Side-chain replacements in an antibody Fv directed at a Bacillus DksA C4-type domain-containing protein

An arginine on a β-strand marks the binding site on this target, a DksA C4-type domain-containing protein from the Bacillus cereus group. In the starting design, the third binding loop of the heavy chain (CDR-H3) hydrogen-bonds to the arginine's backbone and pairs with its charge. Nothing here was measured: all structures and effects on binding are computed predictions.

Target sequence: MEDIIAINHRLLMLETAVQQMANEKEIMKGRINYLSETVDVLMRNVNDLEQKVSSKVDIGDVPATNEQICKHEWTNIRIPGDDGIYVACPKCQSVDVEETRRLSRELRAQKEEEQNG

Starting Fv: VH: QVQLVQSGAEVKKPGSSVKVSCKASGGNIPLILLSWVRQAPGQGLEWMGWILPLLETTNYAQKFQGRVIITADESSNTAYMELNSLKSEDTAVYYCAKMVQEIDADTLEVDYSALRIWGQGTMVTVSS VL: DIVLTQTPLSLPVSLGDQASISCRSSQSLSDSDGNNYLHWYLQKPGQSPKLLIYKVSNRASGVPDRFSGSGSGTDFTLKISRVEAEDLGVYFCSQLDSSLRITFGAGTKLELK

The predicted pose of the binder on its target:
Amino acid sequence: MEDIIAINHRLLMLETAVQQMANEKEIMKGRINYLSETVDVLMRNVNDLEQKVSSKVDIGDVPATNEQICKHEWTNIRIPGDDGIYVACPKCQSVDVEETRRLSRELRAQKEEEQNG
Amino acid sequence: QVQLVQSGAEVKKPGSSVKVSCKASGGNIPLILLSWVRQAPGQGLEWMGWILPLLETTNYAQKFQGRVIITADESSNTAYMELNSLKSEDTAVYYCAKMVQEIDADTLEVDYSALRIWGQGTMVTVSS
Amino acid sequence: DIVLTQTPLSLPVSLGDQASISCRSSQSLSDSDGNNYLHWYLQKPGQSPKLLIYKVSNRASGVPDRFSGSGSGTDFTLKISRVEAEDLGVYFCSQLDSSLRITFGAGTKLELK
Repeated sequence: MEDIIAINHRLLMLETAVQQMANEKEIMKGRINYLSETVDVLMRNVNDLEQKVSSKVDIGDVPATNEQICKHEWTNIRIPGDDGIYVACPKCQSVDVEETRRLSRELRAQKEEEQNG
Repeated sequence: QVQLVQSGAEVKKPGSSVKVSCKASGGNIPLILLSWVRQAPGQGLEWMGWILPLLETTNYAQKFQGRVIITADESSNTAYMELNSLKSEDTAVYYCAKMVQEIDADTLEVDYSALRIWGQGTMVTVSS
Repeated sequence: DIVLTQTPLSLPVSLGDQASISCRSSQSLSDSDGNNYLHWYLQKPGQSPKLLIYKVSNRASGVPDRFSGSGSGTDFTLKISRVEAEDLGVYFCSQLDSSLRITFGAGTKLELK
């Protein structure tokens, strides 16, 4: 008789604990959903700001007005995995075509001379 | 705003050659690393090679080495891809595409990445 | 040459589903600076390929933010958070190696169930 009462009391305590865990699970699920949505919004905002702040210009896409107003700093710009060099301004991406062509041909002639010599 | 406009469709016999043109509009071909990519009907994309005209440099995929010739003409602002000894397996749409080319001011190197601008494609059919 | 393996080759979806496409390379794409030159393209029927994502996670201009890319080394993923009808087509991953040579994955066709 007393053992049955103790068992029933323990079952009630377990049922209460299980219900409390279920409630906590629903709260955590809501927090996860909120955080997930917040992360999505923040990632969108970061991507938008990065697009607005980007100043890099592709070679050959430089507008004529930017080219005209830049005080060019002509610099040797390397090609990855190759001996090739552009003579270009890293500020506006303008390329000195004549100097690049001259330098490219000079470097090719030196390379051919080394292979033959 | 660079645009790439390609020549029209061609029908060729086996053993012949084809030369596809790619004209740049709003850009300067000598400065462009221009790739050629083909796609057989219902198949994936296959890189053939590229040209960097100002540096007089080409790079060809091993599969096409000896059969493909990529050239550029500065005066017409046009690049060309010539594929020789055509076979029926060469039936495909041929694309030209411009690679992203950004100067990294810190490393003083060109940062090449993806093919950003694509031509409309040229269908080449090789049949008897 | 570096081989890119895409999975799945066909991905049937309902509009509004999330979609995930895998690209695995035969060797690490990480360069000495930690950059990975892995890109994603979409080709809609009858159209030229269009750049979506370059260098793993950077969206090309005009690409909606429902597209995102992730990964490093040999394992890369393209995710679409809510598929729209305009997203249907074939997705290709691509890599650029240190010699500026290009290879493509076989493609993943995103299509309606």

Binder residues are marked HC (heavy chain) or LC (light chain) and numbered sequentially along each chain, not by an antibody convention. Each variant is built on and compared with the template, the best design up to that point.

Variant 1. HC M99K and HC E109W are introduced together in CDR-H3. The methionine only grazes target D58, while the glutamate rests against the strand arginine, target R78, and forms a salt bridge with it. This variant is predicted to be a much weaker binder than the template and is discarded. No reliable pose emerges, so its contacts cannot be read. Either the added charge or the bulky indole could disturb the loop, and their effects cannot be separated.

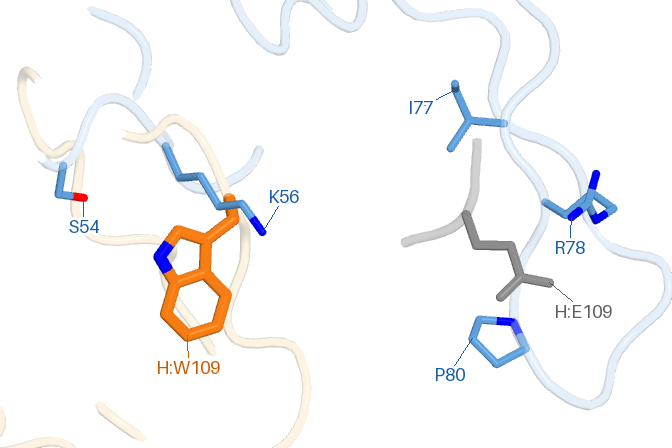
HC E109W, laid onto the earlier design's pose near target I77, R78 and P80, with the old side chain gray, the new one orange and target residues blue. These views use one predicted model apiece and draw its polar contacts as dashes; the discussion ignores those that don't recur across predictions.

Variant 2. HC I103R replaces a CDR-H3 isoleucine that nestles among target I59, I77, P90 and Q93 and makes a backbone hydrogen bond to Q93. Relative to the template, the replacement makes the predicted interaction much weaker, and it is dropped. The complex cannot be modelled with confidence. A long, charged side chain is probably a poor match for this largely nonpolar pocket.

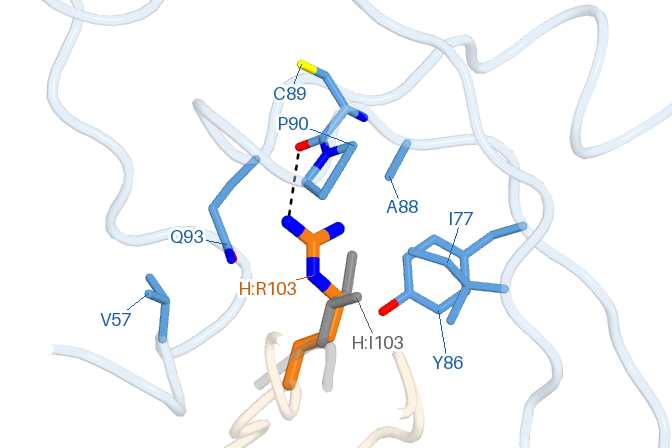
HC I103R among target I77, Y86, P90 and Q93.

Variant 3. HC I103L puts an isomer of isoleucine into the same pocket, beside target I59, I77 and P90. Predicted affinity is lower than the template's, and isoleucine stays. The pose is again uncertain. Because leucine preserves size and hydrophobicity, the pocket or the loop appears sensitive to shape, perhaps to the branch at isoleucine's β-carbon.

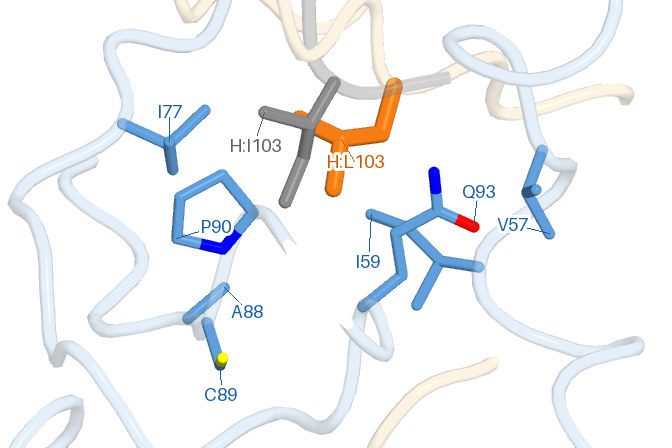
HC I103L among target I59, I77, P90 and Q93.

Variant 4. HC G27A in CDR-H1 is combined with HC L108I in CDR-H3. The glycine lies at the fringe of target G60; the leucine contacts target T75 and I77 and bonds backbone to backbone with R78. In the model, the pair renders the binder no more or less sticky toward the target, and neither is kept. The alanine remains peripheral, and the isoleucine loses T75 but keeps I77 and the backbone bond, which may be what matters here. Elsewhere, contacts shift both ways: HC K98 gains a salt bridge to target D61, for example, while HC E102 comes close to the like charge of target D58.

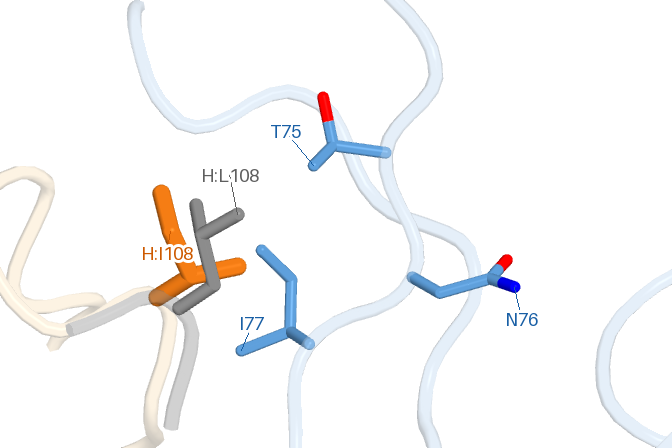
HC L108I beside target T75, N76 and I77.

Variant 5. HC L55P in CDR-H2 accompanies HC Q101L in CDR-H3. The leucine lies against target I79, G84 and Y86, with a backbone hydrogen bond to R108. The glutamine touches target I59 and hydrogen-bonds with D58 and I59. The pair is flagged for a large predicted loss of affinity and is set aside. No dependable pose is obtained. Proline could distort CDR-H2 and leucine removes a polar group next to an aspartate, but neither can be singled out.

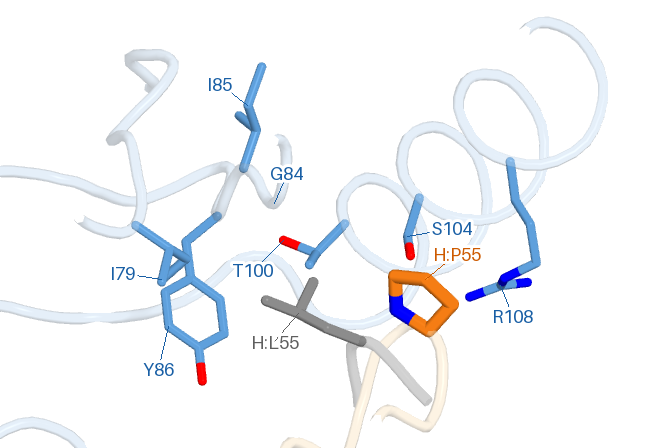
HC L55P, laid onto the earlier design's pose near target I79, G84, Y86 and R108.

Variant 6. HC E102R reverses the charge of a CDR-H3 residue that leans on target K56. Its predicted binding is judged better than the template's, and it becomes the new template. The arginine lies along target D58, forms a salt bridge with it, and hydrogen-bonds to the backbone of target S54 and V57. The gain plausibly comes from removing a negative charge near D58 and supplying a hydrogen-bond donor in its place.

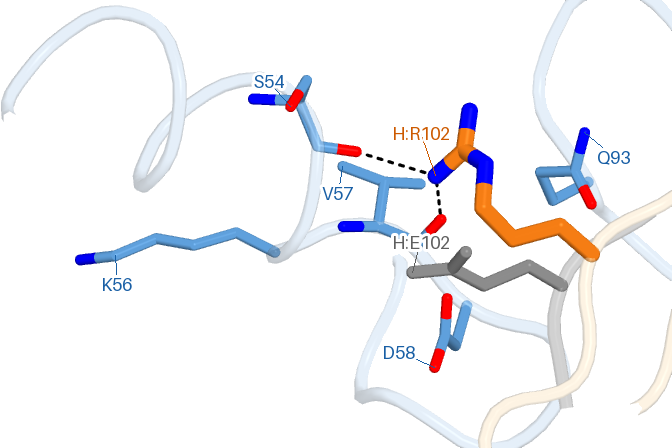
HC E102R near target S54, K56, V57 and D58.

Variant 7. HC T57K and HC R102N are made together. The threonine, in CDR-H2, has no persistent target contact, and the arginine holds the salt bridge to target D58. This variant is predicted to be a stronger binder than the template, and both replacements are carried forward. The lysine forms salt bridges with target D82 and D83, and the asparagine keeps a hydrogen bond to D58, although HC L55 loses touch with target G84. Engaging the acidic loop is a likely source of the gain, but the lysine is not tested alone.

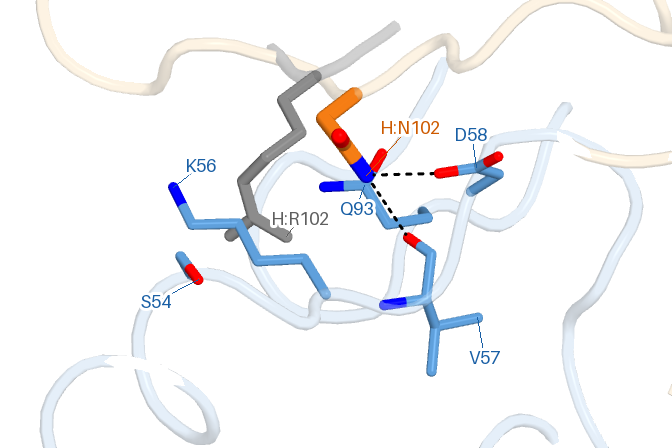
HC R102N near target S54, K56, V57 and D58.

Variant 8. HC I103F and HC V110I enlarge two nonpolar CDR-H3 residues. The isoleucine fills the pocket between target I59, I77, P90 and Q93; the valine touches target I59, I79 and Y86 and pairs with the R78 backbone. Relative to the template, the replacements make the modelled interaction weaker, and they are not retained. The phenylalanine loses I59 and the backbone bond to Q93, while the new isoleucine trades I79 for I77. Neighboring contacts also lapse, including that of HC L108 with target I77. Extra bulk may unseat the loop, though either replacement could be responsible.

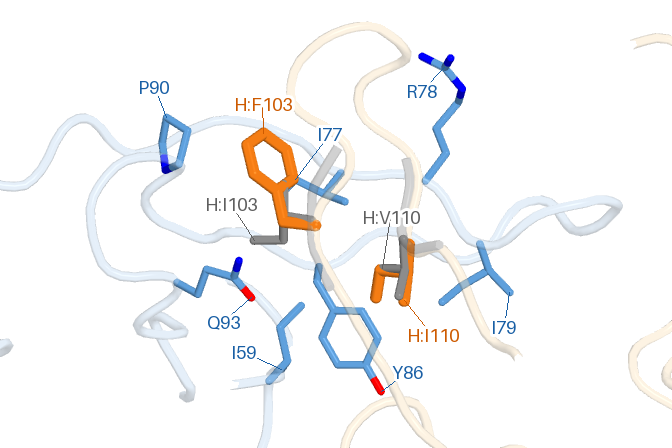
HC V110I and HC I103F among target I59, I77, I79, Y86, P90 and Q93.

Variant 9. LC S98Q lengthens a CDR-L3 serine that just brushes target P80 and G81. Predicted affinity is similar to the template's, so serine remains. The glutamine makes the same glancing contact, consistent with a position at the rim of the interface.

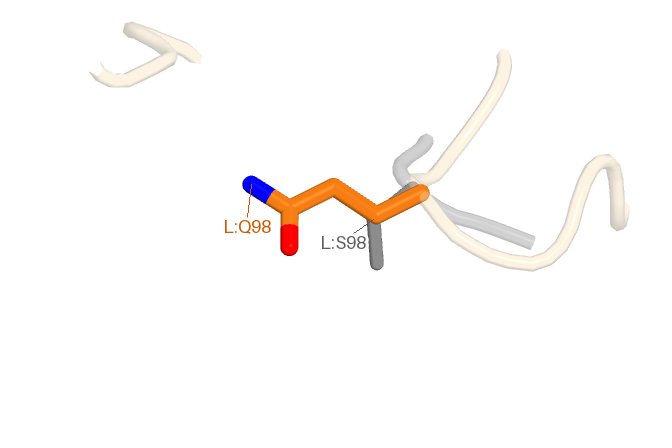
LC S98Q, with no target residue close enough to be drawn.

Variant 10. HC G26T adds a side chain to a CDR-H1 glycine in marginal contact with target G60. The replacement leaves the binder about as sticky toward the target in the model, and it is not adopted. The threonine finds no lasting partner. HC N102 and HC R116 both lose their bonds to target D58, which suggests that these links contribute little here.

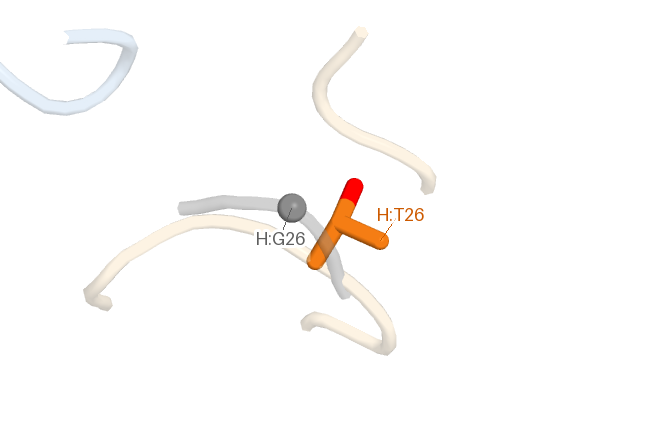
HC G26T, with no target residue near enough to be shown.

Variant 11. HC Q101M replaces the glutamine that lies against target D58 and I59 and hydrogen-bonds to the I59 backbone through both its main chain and its side chain. It is flagged for a predicted loss of affinity, and the template stands. Methionine keeps the main-chain bond and touches target I59 and Y86, but cannot supply the side-chain bond. HC N102 also lets go of target D58, and HC V110 of target I79. Nonpolar bulk here may take up room without a polar interaction to pay for it.

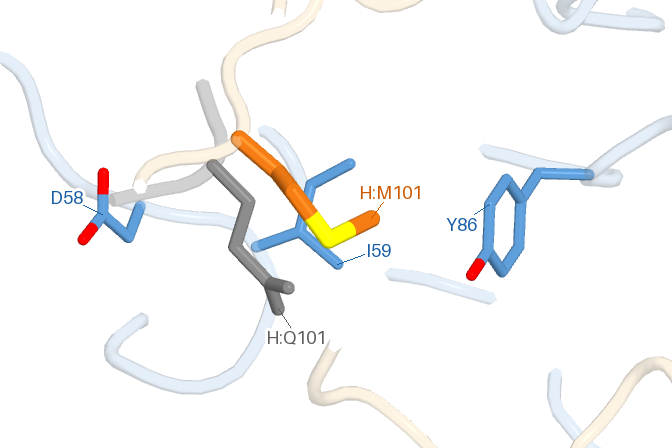
HC Q101M beside target D58, I59 and Y86.

Variant 12. HC K57R and HC N102R place arginines where lysine pairs with target D82 and D83 and asparagine hydrogen-bonds to target D58. Predicted binding is judged equivalent to the template's, which is unchanged. HC R57 keeps both salt bridges, while HC R102 restores the one to D58 and bonds to the backbone of target S55. Either cation seems to serve at HC 57, and with one present, a positive charge at HC 102 brings no evident advantage.

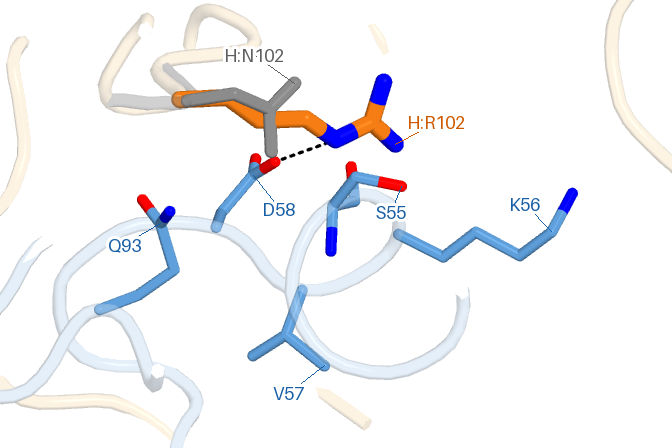
HC N102R near target S55, K56, V57 and D58.

Variant 13. HC T107W and LC S98Y introduce two aromatic residues. The CDR-H3 threonine uses its backbone to hydrogen-bond to target R78, and the serine skims target P80 and G81. This variant is predicted to be no different from the template in binding and is not pursued. Tryptophan preserves the backbone bond, tyrosine settles against P80 and G81, and a few further contacts appear nearby. Added contact at these edges apparently does little to hold the complex together.

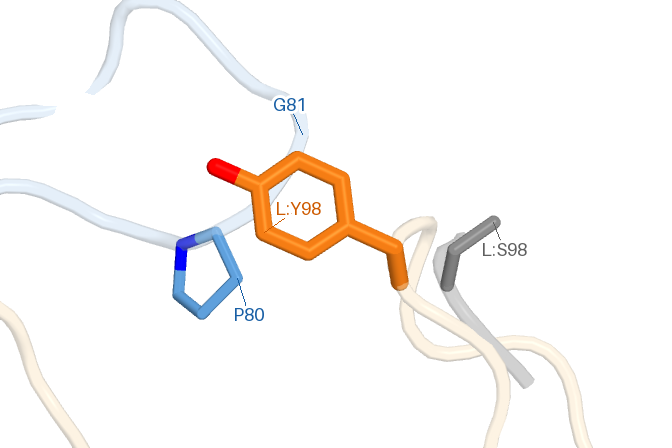
LC S98Y beside target P80 and G81.

Variant 14. HC Q101G removes the side chain that contacts target D58 and I59 and hydrogen-bonds to the I59 backbone. Relative to the template, the replacement makes the predicted interaction stronger, and it is carried forward. Glycine retains only the main-chain bond to I59. HC L52 now reaches target I79, HC L55 regains target G84, and LC L100 meets target P80. The HC N102 and HC V110 contacts lost with methionine are lost here too, so they probably do not explain that variant's decline. Glycine's small size and flexibility may let the loops seat better, outweighing the missing side-chain bond.

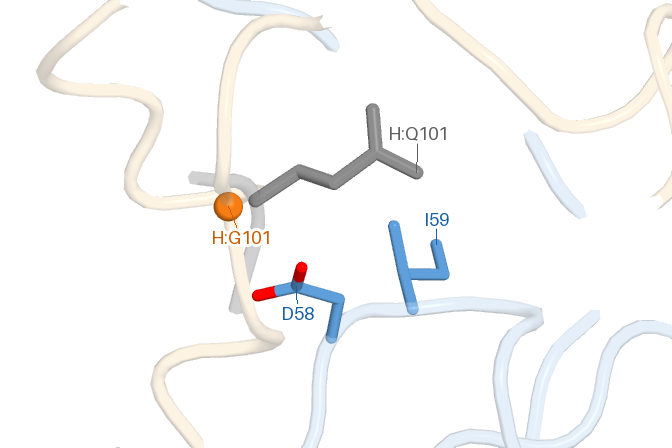
HC Q101G beside target D58 and I59.

Variant 15. HC Y112G strips the ring from a CDR-H3 tyrosine that rests on target I79. Predicted affinity is far lower than the template's, and tyrosine is kept. The glycine has no stable target contact, HC T107 loses its bond to target R78, and LC L100 leaves target P80. New contacts, including a salt bridge from HC E56 to target R105, do not compensate. The ring probably both covers I79 and braces the loop.

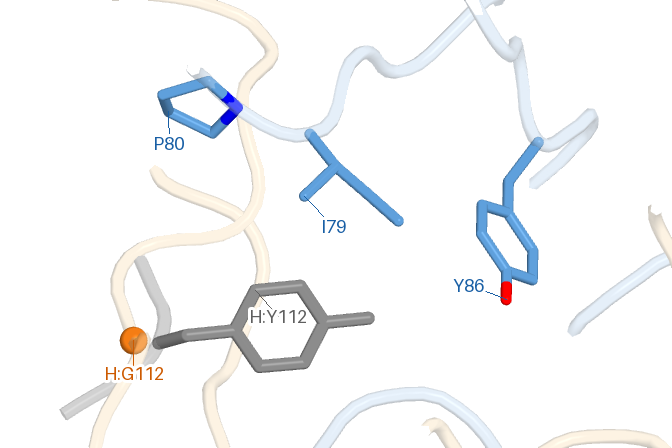
HC Y112G near target I79, P80 and Y86.

Variant 16. HC L108F enlarges the leucine that lies over target T75 and I77 and pairs with the R78 backbone. In the model it makes the binder neither more nor less sticky toward the target, and leucine remains. Phenylalanine reproduces all of these contacts. Together with the earlier isoleucine, this suggests that the position accepts varied nonpolar shapes while the backbone pairing holds.

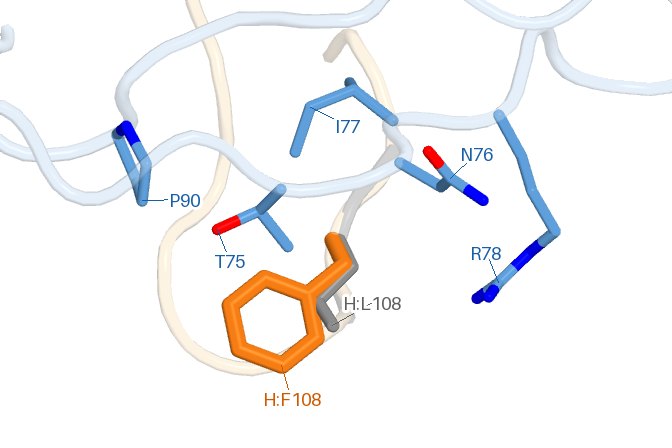
HC L108F near target T75, I77, R78 and P90.

Variant 17. HC E109Q neutralizes the glutamate that lies against target R78 and forms a salt bridge with it. The replacement is flagged as having no appreciable predicted effect on affinity and is not kept. Glutamine maintains the contact without the salt bridge, and HC N102 gains a bond to the backbone of target S55. The charge pair thus seems dispensable, so its loss alone is unlikely to account for variant 1.

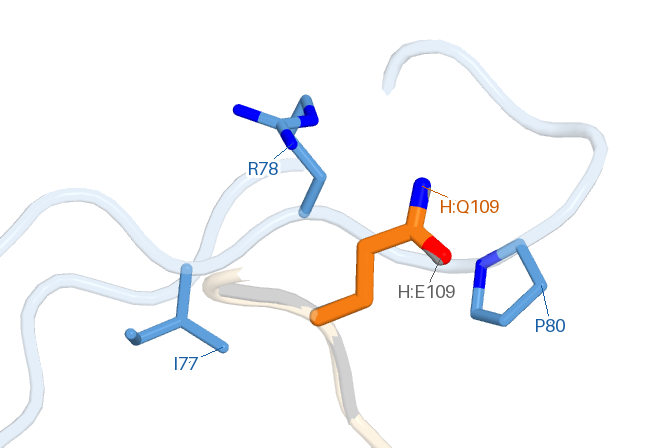
HC E109Q near target I77, R78 and P80.

The best design overall is variant 14, which differs from the start by HC T57K, HC Q101G and HC E102N. It is predicted to bind far better than the starting Fv, and its modelled interface is of moderate confidence.

Final Fv: VH: QVQLVQSGAEVKKPGSSVKVSCKASGGNIPLILLSWVRQAPGQGLEWMGWILPLLEKTNYAQKFQGRVIITADESSNTAYMELNSLKSEDTAVYYCAKMVGNIDADTLEVDYSALRIWGQGTMVTVSS VL: DIVLTQTPLSLPVSLGDQASISCRSSQSLSDSDGNNYLHWYLQKPGQSPKLLIYKVSNRASGVPDRFSGSGSGTDFTLKISRVEAEDLGVYFCSQLDSSLRITFGAGTKLELK

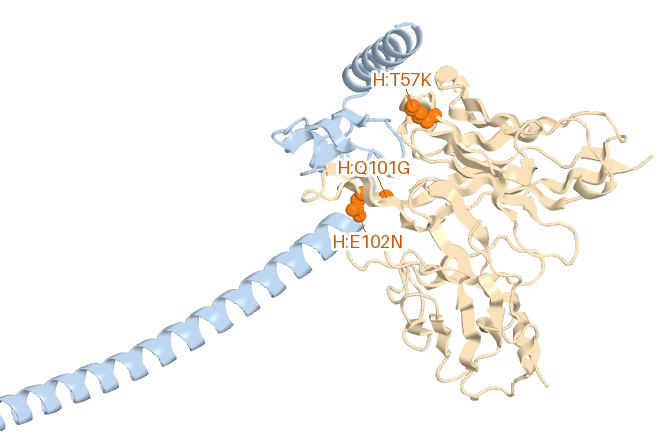
The whole final complex, with the target pale blue, the binder pale orange and side chains that differ from the start as orange spheres.

The predictions favor a CDR-H3 that pairs with the target backbone at I59 and R78 and fits closely against the surrounding nonpolar residues. They favor isoleucine at HC 103, in the pocket formed by target I59, I77, P90 and Q93, and tyrosine at HC 112, over target I79. Glycine does best at HC 101. Near the target's aspartates, the preferred designs carry lysine or arginine at HC 57, facing D82 and D83, and asparagine or arginine at HC 102, near D58. HC L54, L55 and V110 also cover target Y86, though their individual contributions are not established.

The predictions argue against reshaping or charging HC 103, removing the ring at HC 112, placing a long nonpolar side chain at HC 101, or leaving glutamate at HC 102. The pairs HC M99K with E109W and HC L55P with Q101L are also best avoided. HC 108 accepts several nonpolar residues, HC 109 does not need its charge, and the larger side chains tried at HC 26, 27 and 107 and LC 98 bring no predicted gain.